User: The target is a CdiI immunity protein domain-containing protein from the Rhizobium/Agrobacterium group.

Target sequence: MREFVAKSPGFRAFTRAIIHDPLIFRSHDDIIDFGIGHVLHQFPDTADDLDNFLDYWLNANATDQQLEDLWAASNADFFLIGEAVRPFLARVLEMLREQRGKPSP

Starting binder: RERGRRFRVLALDNTLIILIRFRNGIRASIYVLDDDDDDPTVIIEFDRDGEGPKIVEEYYDEDGERRPYDPDEAIELARAAIRVAKRRQ

Modelled complex:
Amino acid sequence: MREFVAKSPGFRAFTRAIIHDPLIFRSHDDIIDFGIGHVLHQFPDTADDLDNFLDYWLNANATDQQLEDLWAASNADFFLIGEAVRPFLARVLEMLREQRGKPSP
Amino acid sequence: RERGRRFRVLALDNTLIILIRFRNGIRASIYVLDDDDDDPTVIIEFDRDGEGPKIVEEYYDEDGERRPYDPDEAIELARAAIRVAKRRQ
């Protein structure tokens, strides 16, 4: 799994953004919004890579365990319980596509 | 002192588990994130090996009612959080 993460600058930019967030008690949407905002404002040329990465893994028939291992290979400052990874990644992709049609905050 | 390693684990339904590892055990604090309230729902302590769970603290909402949870589900959620936190390292 580390090799897949290493080959995705968009996914690394997203997951790295959430390591300094004092959002210990914020919702998943707030966490995701912060990470997407970082990608779109600081590394906009990686946004297509992030979209492609998420679309691939959400359509790859990956098991919850494989998605848990994928997330564990990232540098994110939190863990996801296996069954939570798929909905989280799906929400990231949904919000990414939504925000690419809007001005960033 | 008792400053152990802290791990953040997210689960379904905007649930957060904060794990703190001490020399004598593991503390799991379970929160629901869609609330302004910084209090957990429940705190569970395990021994050093992740065995012998004990519910050590329960929390109440603004209306003074105990926050609802299923003890067996909370314990299993805390076990799952401990499992995933160990895998990254």
């Amino acid at each position: 799994m580390r090799e897949f993460v290493a080959k995705s600058p968009g996914f690394r930019a997203f997951t790295r953004a959430i390591i300094h967030d004092p959002l210990i008690f914020r919702s998943h949407d707030d966490i995701i919004d912060f990470g997407i905002g970082h990608v779109l404002h600081q590394f906009p040329d990686t946004a297509d890579d992030l979209d492609n990465f998420l679309d691939y893994w959400l359509n790859a028939n990956a098991t919850d365990q494989q998605l848990e291992d994928l997330w564990a290979a990232s540098n994110a400052d939190f863990f996801l319980i296996g069954e939570a990874v798929r909905p989280f990644l799906a929400r990231v992709l949904e919000m990414l596509r939504e925000q690419r049609g809007k001005p960033s905050p | 002192r008792e400053r152990g390693r802290r791990f953040r684990v997210l689960a379904l339904d905007n649930t957060l588990i904060i794990l703190i590892r001490f020399r004598n055990g593991i503390r799991a604090s379970i929160y629901v994130l869609d609330d302004d309230d910084d209090d957990p729902t429940v705190i569970i302590e395990f021994d050093r090996d992740g065995e012998g769970p004990k519910i050590v603290e329960e929390y109440y909402d603004e209306d003074g009612e105990r926050r609802p949870y299923d003890p067996d589900e909370a314990i299993e959620l805390a076990r799952a959080a401990i499992r995933v936190a160990k895998r990254r390292q």

Every structure and binding outcome here is a computed prediction rather than a measurement. What do N14->E and R88->S do to the binder?

Expert: They are expected to hurt badly. Binder N14 hydrogen-bonds to the backbone of target H28, while binder R88 bonds to the backbone of target S74 and A76 and rests on F79. Serine is probably too short to replace arginine, but the variant has no reliable bound model to show which change matters. The starting binder remains the working design.

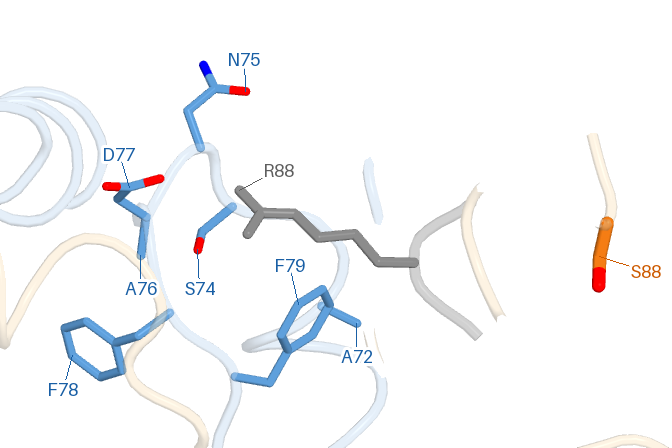
R88->S overlaid on the earlier pose near target S74, A76 and F79, with the old side chain gray, the new one orange and target residues blue. Throughout, dashed lines are the polar contacts of just the one model drawn; the text counts only contacts that most of the models share.

User: What about L12->F with I17->T?

Expert: This pair is also expected to hurt greatly, leaving no convincing placement. Binder L12, in the first strand, lies against target E83 and A84, and binder I17 grazes target I81. Phenylalanine may be too bulky, or polar threonine may weaken packing around the second strand.

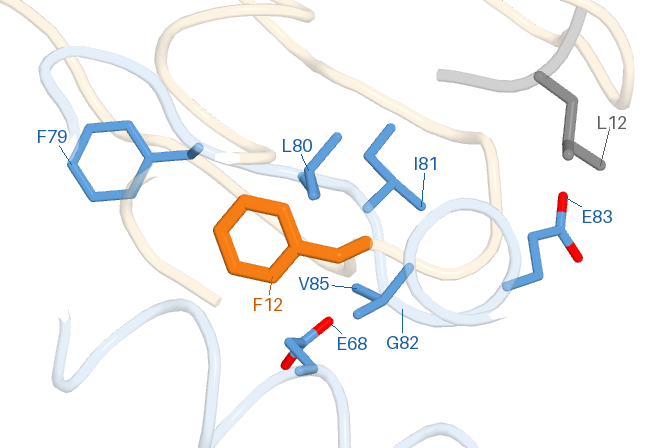
L12->F overlaid on the earlier pose near target I81, G82 and E83.

User: And A11->G with I55->V?

Expert: These are expected to help, and the variant becomes the working design. Their own contacts don't explain why: binder position 11 still only brushes target H28, I81 and A84, and position 55 has no lasting contact either way. Elsewhere, binder R8 gains packing on target P22, binder L10 reaches target F88, and the backbone of binder T15 bonds to target H28. The smaller side chains may let the sheet settle differently.

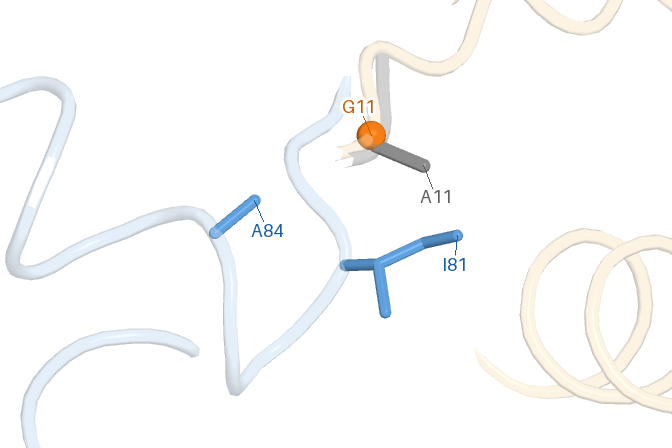
A11->G beside target I81 and A84.

User: How do L33->A and V84->G fare?

Expert: They are expected to hurt severely, and no dependable complex emerges. Binder loop residue L33 sits against target L23 and S27, and binder helix residue V84 against target E68 and F79. Both substitutions strip away nonpolar surface, and glycine may also loosen the helix.

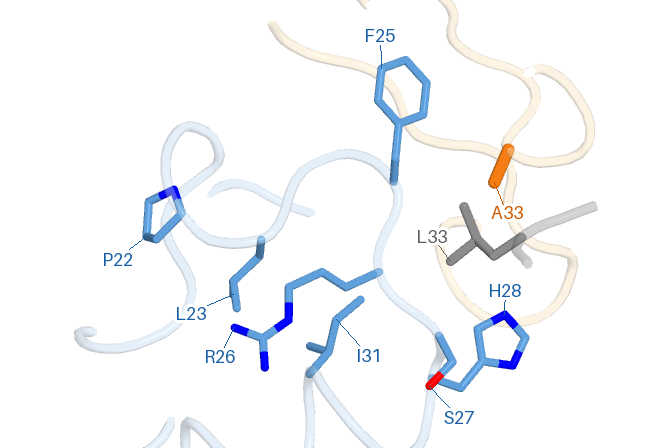
L33->A near target L23, R26 and S27.

User: What happens with R8->N and Y31->D?

Expert: Predicted binding is about unchanged, so neither is kept. Binder N8 loses arginine's packing on target F78 but retains the contact with P22 and the backbone hydrogen bond with F79. Binder D31 only skims target L23, where tyrosine packed, and binder I18 now meets that leucine. The preserved strand pairing and this replacement contact may explain the tolerance.

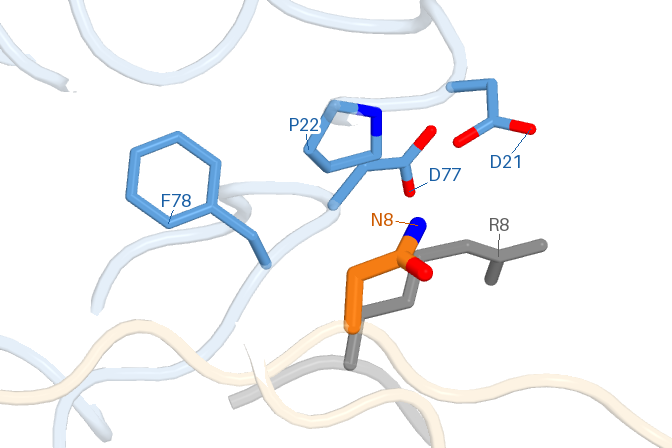
R8->N among target D21, P22, D77 and F78.

User: What about L10->P and A81->S?

Expert: The pair is expected to hurt a great deal, with no credible bound arrangement. Binder L10 nestles among target H28, F78, L80 and F88, and its backbone pairs with target F79 and I81. Proline lacks the amide hydrogen such pairing uses, making it a likelier cause than the change at binder A81, which hardly reaches target I81.

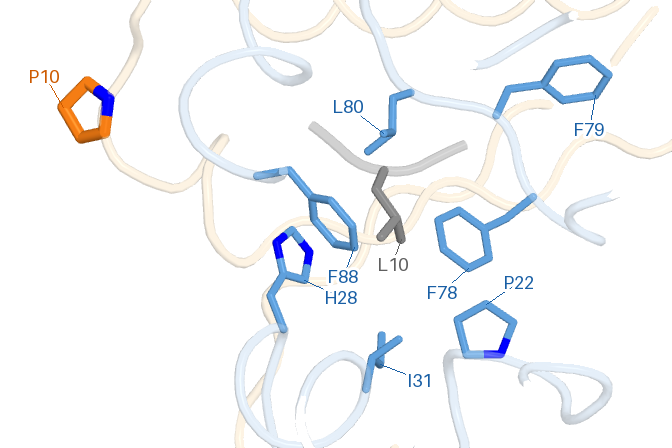
L10->P overlaid on the earlier pose among target H28, F78, F79, L80 and F88.

User: And D34->Q with D35->E?

Expert: Together they are expected to help, and both enter the working design. The binder's loop aspartates made only glancing contact with target R26. Now binder Q34 forms a backbone-to-backbone hydrogen bond with it and binder E35 packs against it, although binder R87 loses its salt bridge to target E68. Longer side chains and less crowded negative charge may help the loop fit against the arginine.

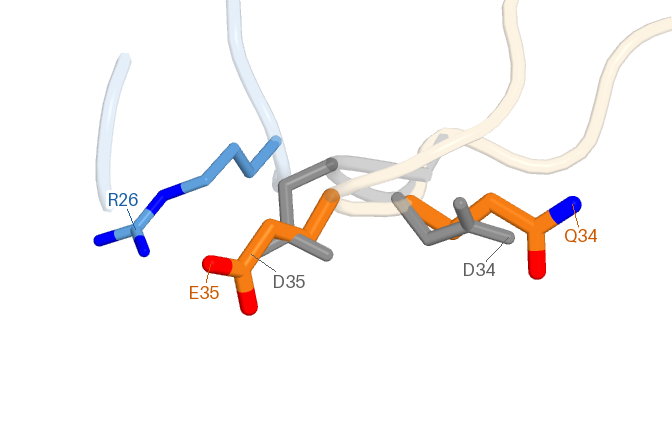
D34->Q and D35->E beside target R26.

User: What comes of R8->N, L10->M, A85->V and R88->N?

Expert: This set is expected to help, and all four are carried forward. Binder N8 gives up a salt bridge with target D21 but bonds to the backbone of D77. Binder M10 trades target L80 for I31 while keeping the strand pairing. In the binder's helix, V85 packs against target F79, which alanine scarcely reached, and N88 rests on target A72 and F79, losing arginine's bond to A76. Flexible methionine and larger valine plausibly fit the nonpolar surface better, but no substitution can be credited alone.

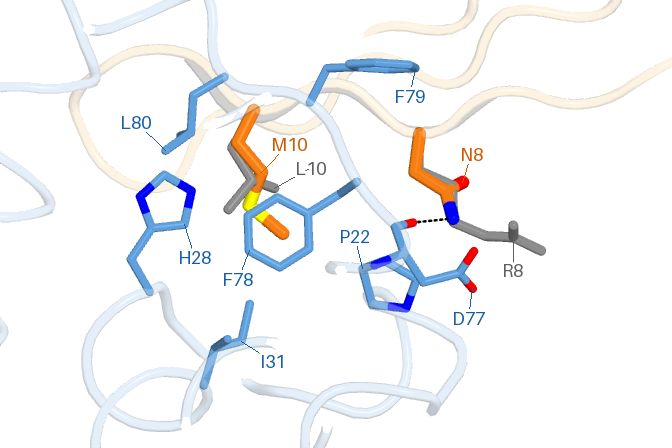
L10->M and R8->N near target P22, I31, D77, F78 and F79.

User: How about V84->D and R87->Y?

Expert: They are expected to hurt sharply, and the binder's position becomes uncertain. Binder V84 lies against target E68, F79 and I81, and binder R87 forms salt bridges with target E68 and D69. Aspartate would put negative charge beside an acid and nonpolar groups, while tyrosine removes the complementary positive charge.

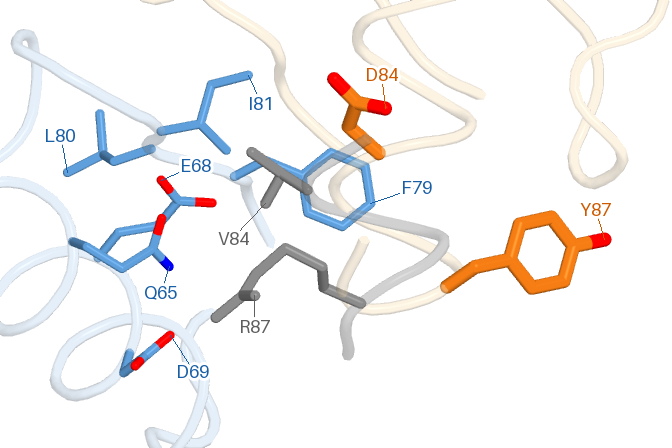
V84->D and R87->Y near target E68, D69, F79 and I81.

User: What about N8->P, Q34->D, V85->A and N88->R?

Expert: This combination is expected to hurt. Binder P8 keeps the backbone bond with target F79 but loses D77 and F78. Binder D34 loses the bond to target R26, and binder A85 falls back to a faint contact with target F79. Binder R88 packs much as asparagine did, so the other three substitutions seem likelier causes.

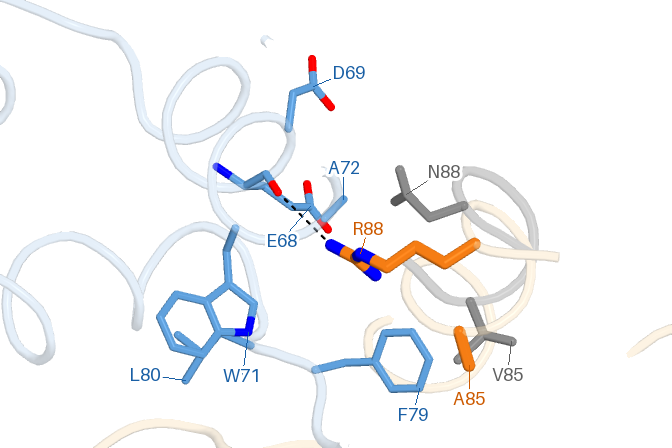
N88->R and V85->A near target A72 and F79.

User: And L12->R with L33->H?

Expert: These are expected to hurt heavily, giving no trustworthy complex. Binder L12 covers target E83, A84 and P87, and binder L33 touches target L23 and S27. Arginine might seem a match for target E83, but these sites may depend more on leucine's compact, nonpolar shape.

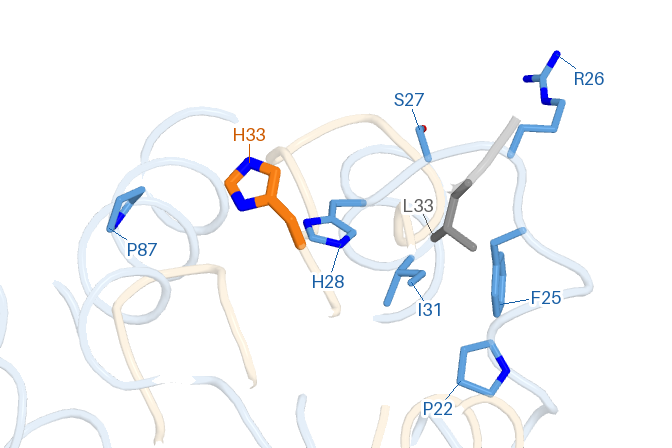
L33->H overlaid on the earlier pose near target F25, R26 and S27.

User: What do N14->Y and R87->Q do?

Expert: They are expected to hurt greatly, and the binding mode is unresolved. Binder N14 tucks against target S27 and bonds to the backbone of H28, where tyrosine may not fit. Neutral glutamine cannot reproduce the salt bridges from binder R87 to target E68 and D69.

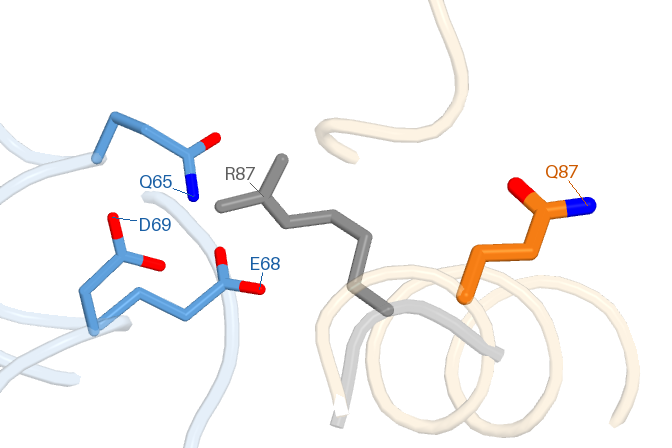
R87->Q beside target Q65, E68 and D69.

User: How does L16->F with L77->Y turn out?

Expert: This variant is expected to hurt binding badly and cannot be placed reliably. Binder L16 packs against target P22 and L23, while binder L77 just brushes target I81. Aromatic rings could crowd the interface or the binder's own fold, but the contacts don't settle it.

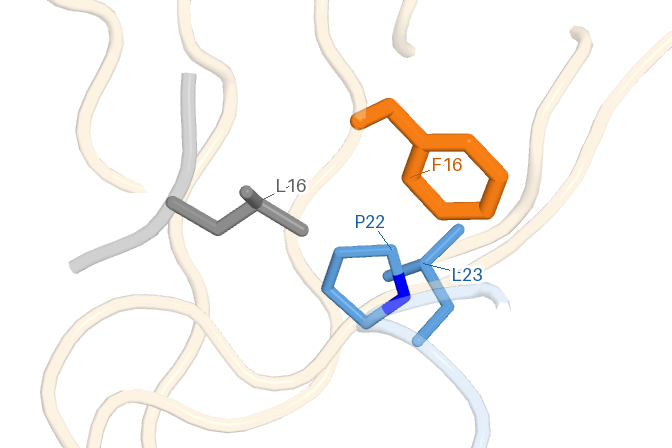
L16->F overlaid on the earlier pose beside target P22 and L23.

User: What about I17->L, A80->L, V84->L and R87->D?

Expert: Together they are expected to hurt severely. Binder D87 loses arginine's contacts with target Q65, E68 and D69, and the two acids probably repel it. Binder L84 keeps valine's partners, but binder L17 and L80 both have less contact with target I81. Binder M10, L12 and L33 also lose some packing, suggesting that a bulkier helix face displaces the binder.

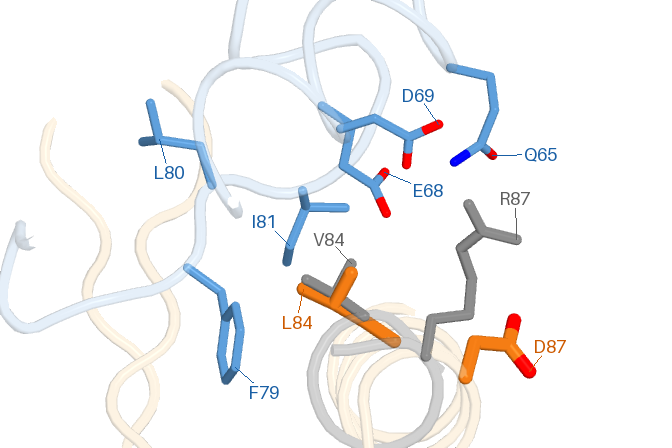
V84->L and R87->D near target Q65, E68, D69, F79 and I81.

User: And L12->Y, E35->W, L77->K and A81->E?

Expert: The set is expected to hurt a lot, with no clear bound structure. Large rings replace binder L12, against target E83, A84 and P87, and binder E35, against target R26. Binder positions 77 and 81 acquire charges at the edge of nonpolar target I81. Either crowding or poorly accommodated charge could be responsible.

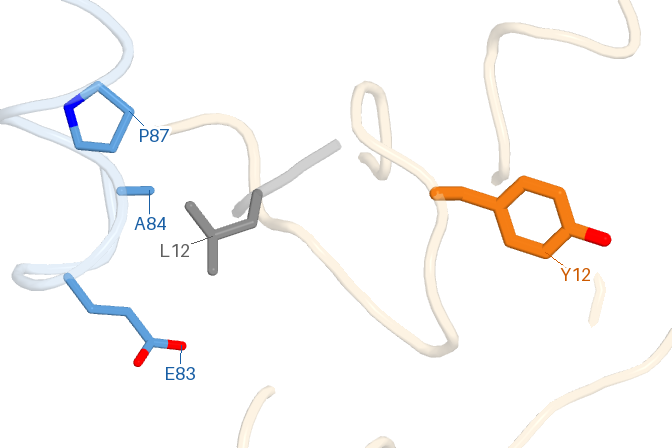
L12->Y overlaid on the earlier pose beside target E83, A84 and P87.

User: What happens with V9->I and Y31->S?

Expert: They are expected to hurt sharply, leaving the placement in doubt. Binder V9 sits against target F79 and I81, and binder Y31 against target L23. An earlier variant tolerated losing that tyrosine, so position 9 may lack room for isoleucine, though this pair doesn't isolate it.

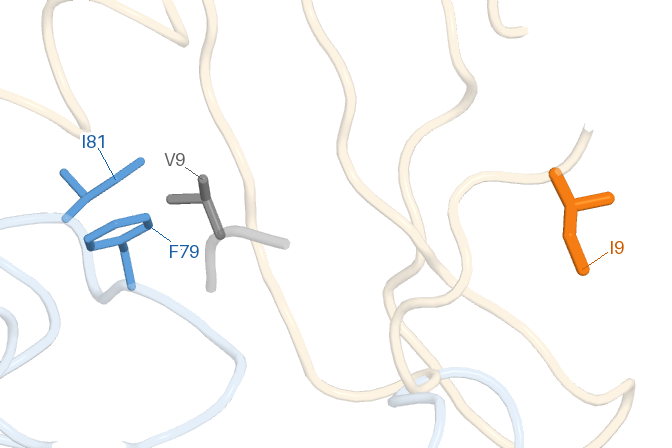
V9->I overlaid on the earlier pose beside target F79 and I81.

User: How about M10->I, L33->H, Q34->R and V84->S?

Expert: These are expected to hurt. Binder I10 keeps the strand pairing and gains target L80, but loses P22 and I31. Binder H33 makes no lasting contact, and binder S84 swaps nonpolar packing for a hydrogen bond to target E68. Binder R34 bonds to the backbone of target L23 and F25 but brings like charge near R26. The new hydrogen bonds apparently don't make up for the lost packing and possible repulsion.

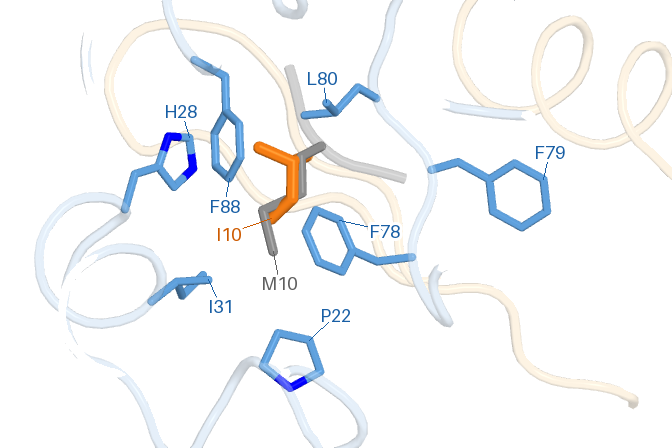
M10->I among target P22, H28, I31, F78 and L80.

User: What about R6->E, L33->V, E35->Y and L77->S?

Expert: This group is expected to hurt greatly and yields no dependable bound model. Binder R6 forms a salt bridge with target D21, which glutamate would probably repel. The loop substitutions may disturb packing on target L23, R26 and S27, and serine removes nonpolar bulk from the binder's helix.

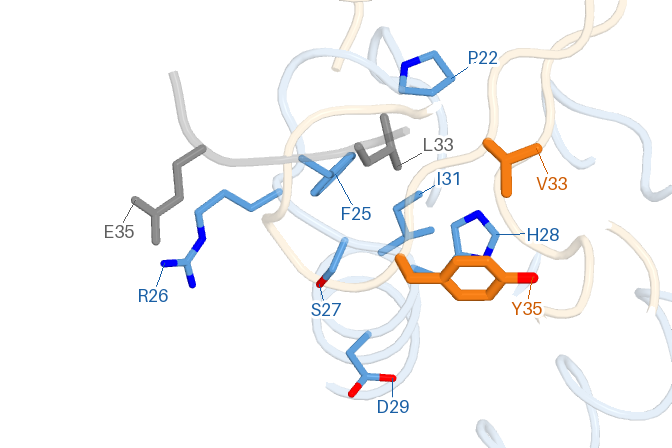
L33->V and E35->Y overlaid on the earlier pose near target F25, R26 and S27.

User: Which design is best overall, and what does this target want?

Expert: The working design carrying R8->N, L10->M, A11->G, D34->Q, D35->E, I55->V, A85->V and R88->N is predicted to bind far better than the start, with a confidently modelled interface.

Final binder: RERGRRFNVMGLDNTLIILIRFRNGIRASIYVLQEDDDDPTVIIEFDRDGEGPKVVEEYYDEDGERRPYDPDEAIELARAAIRVVKRNQ

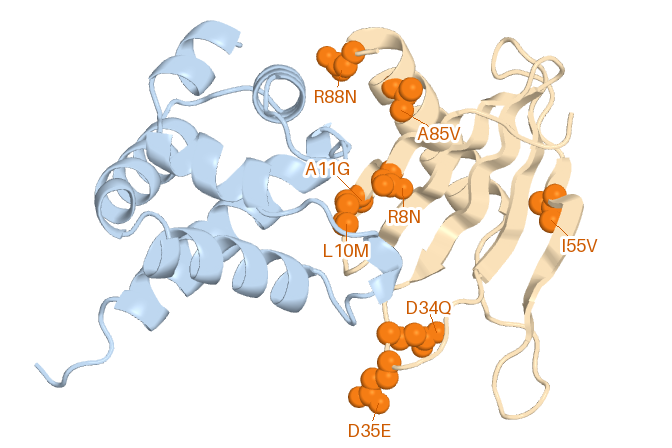
The final complex, with the target pale blue, the binder pale orange and side chains that differ from the start as orange spheres.

The predictions favor a binder strand whose backbone at positions 8 and 10 pairs with target F79 and I81. Along it, they favor compact V9 against those same residues, flexible, nonpolar M10 reaching target P22, H28, I31 and F78, and L12 against target A84 and P87.

On the binder's helix, small nonpolar A80, V84 and V85 suit target F79 and I81. Positive charge suits binder position 87, facing target E68 and D69, and position 6, facing target D21. The target's stretch from P22 to H28 is best met by leucines at binder positions 16 and 33, a small hydrogen-bonding N14, and the longer polar Q34 and E35.

The predictions disfavor proline in the pairing strand, aromatic rings at binder positions 12, 14 and 16, replacing L33 or V84, and losing the positive charge at 6 or 87. Because every variant combines substitutions, each preference for a single position remains an inference.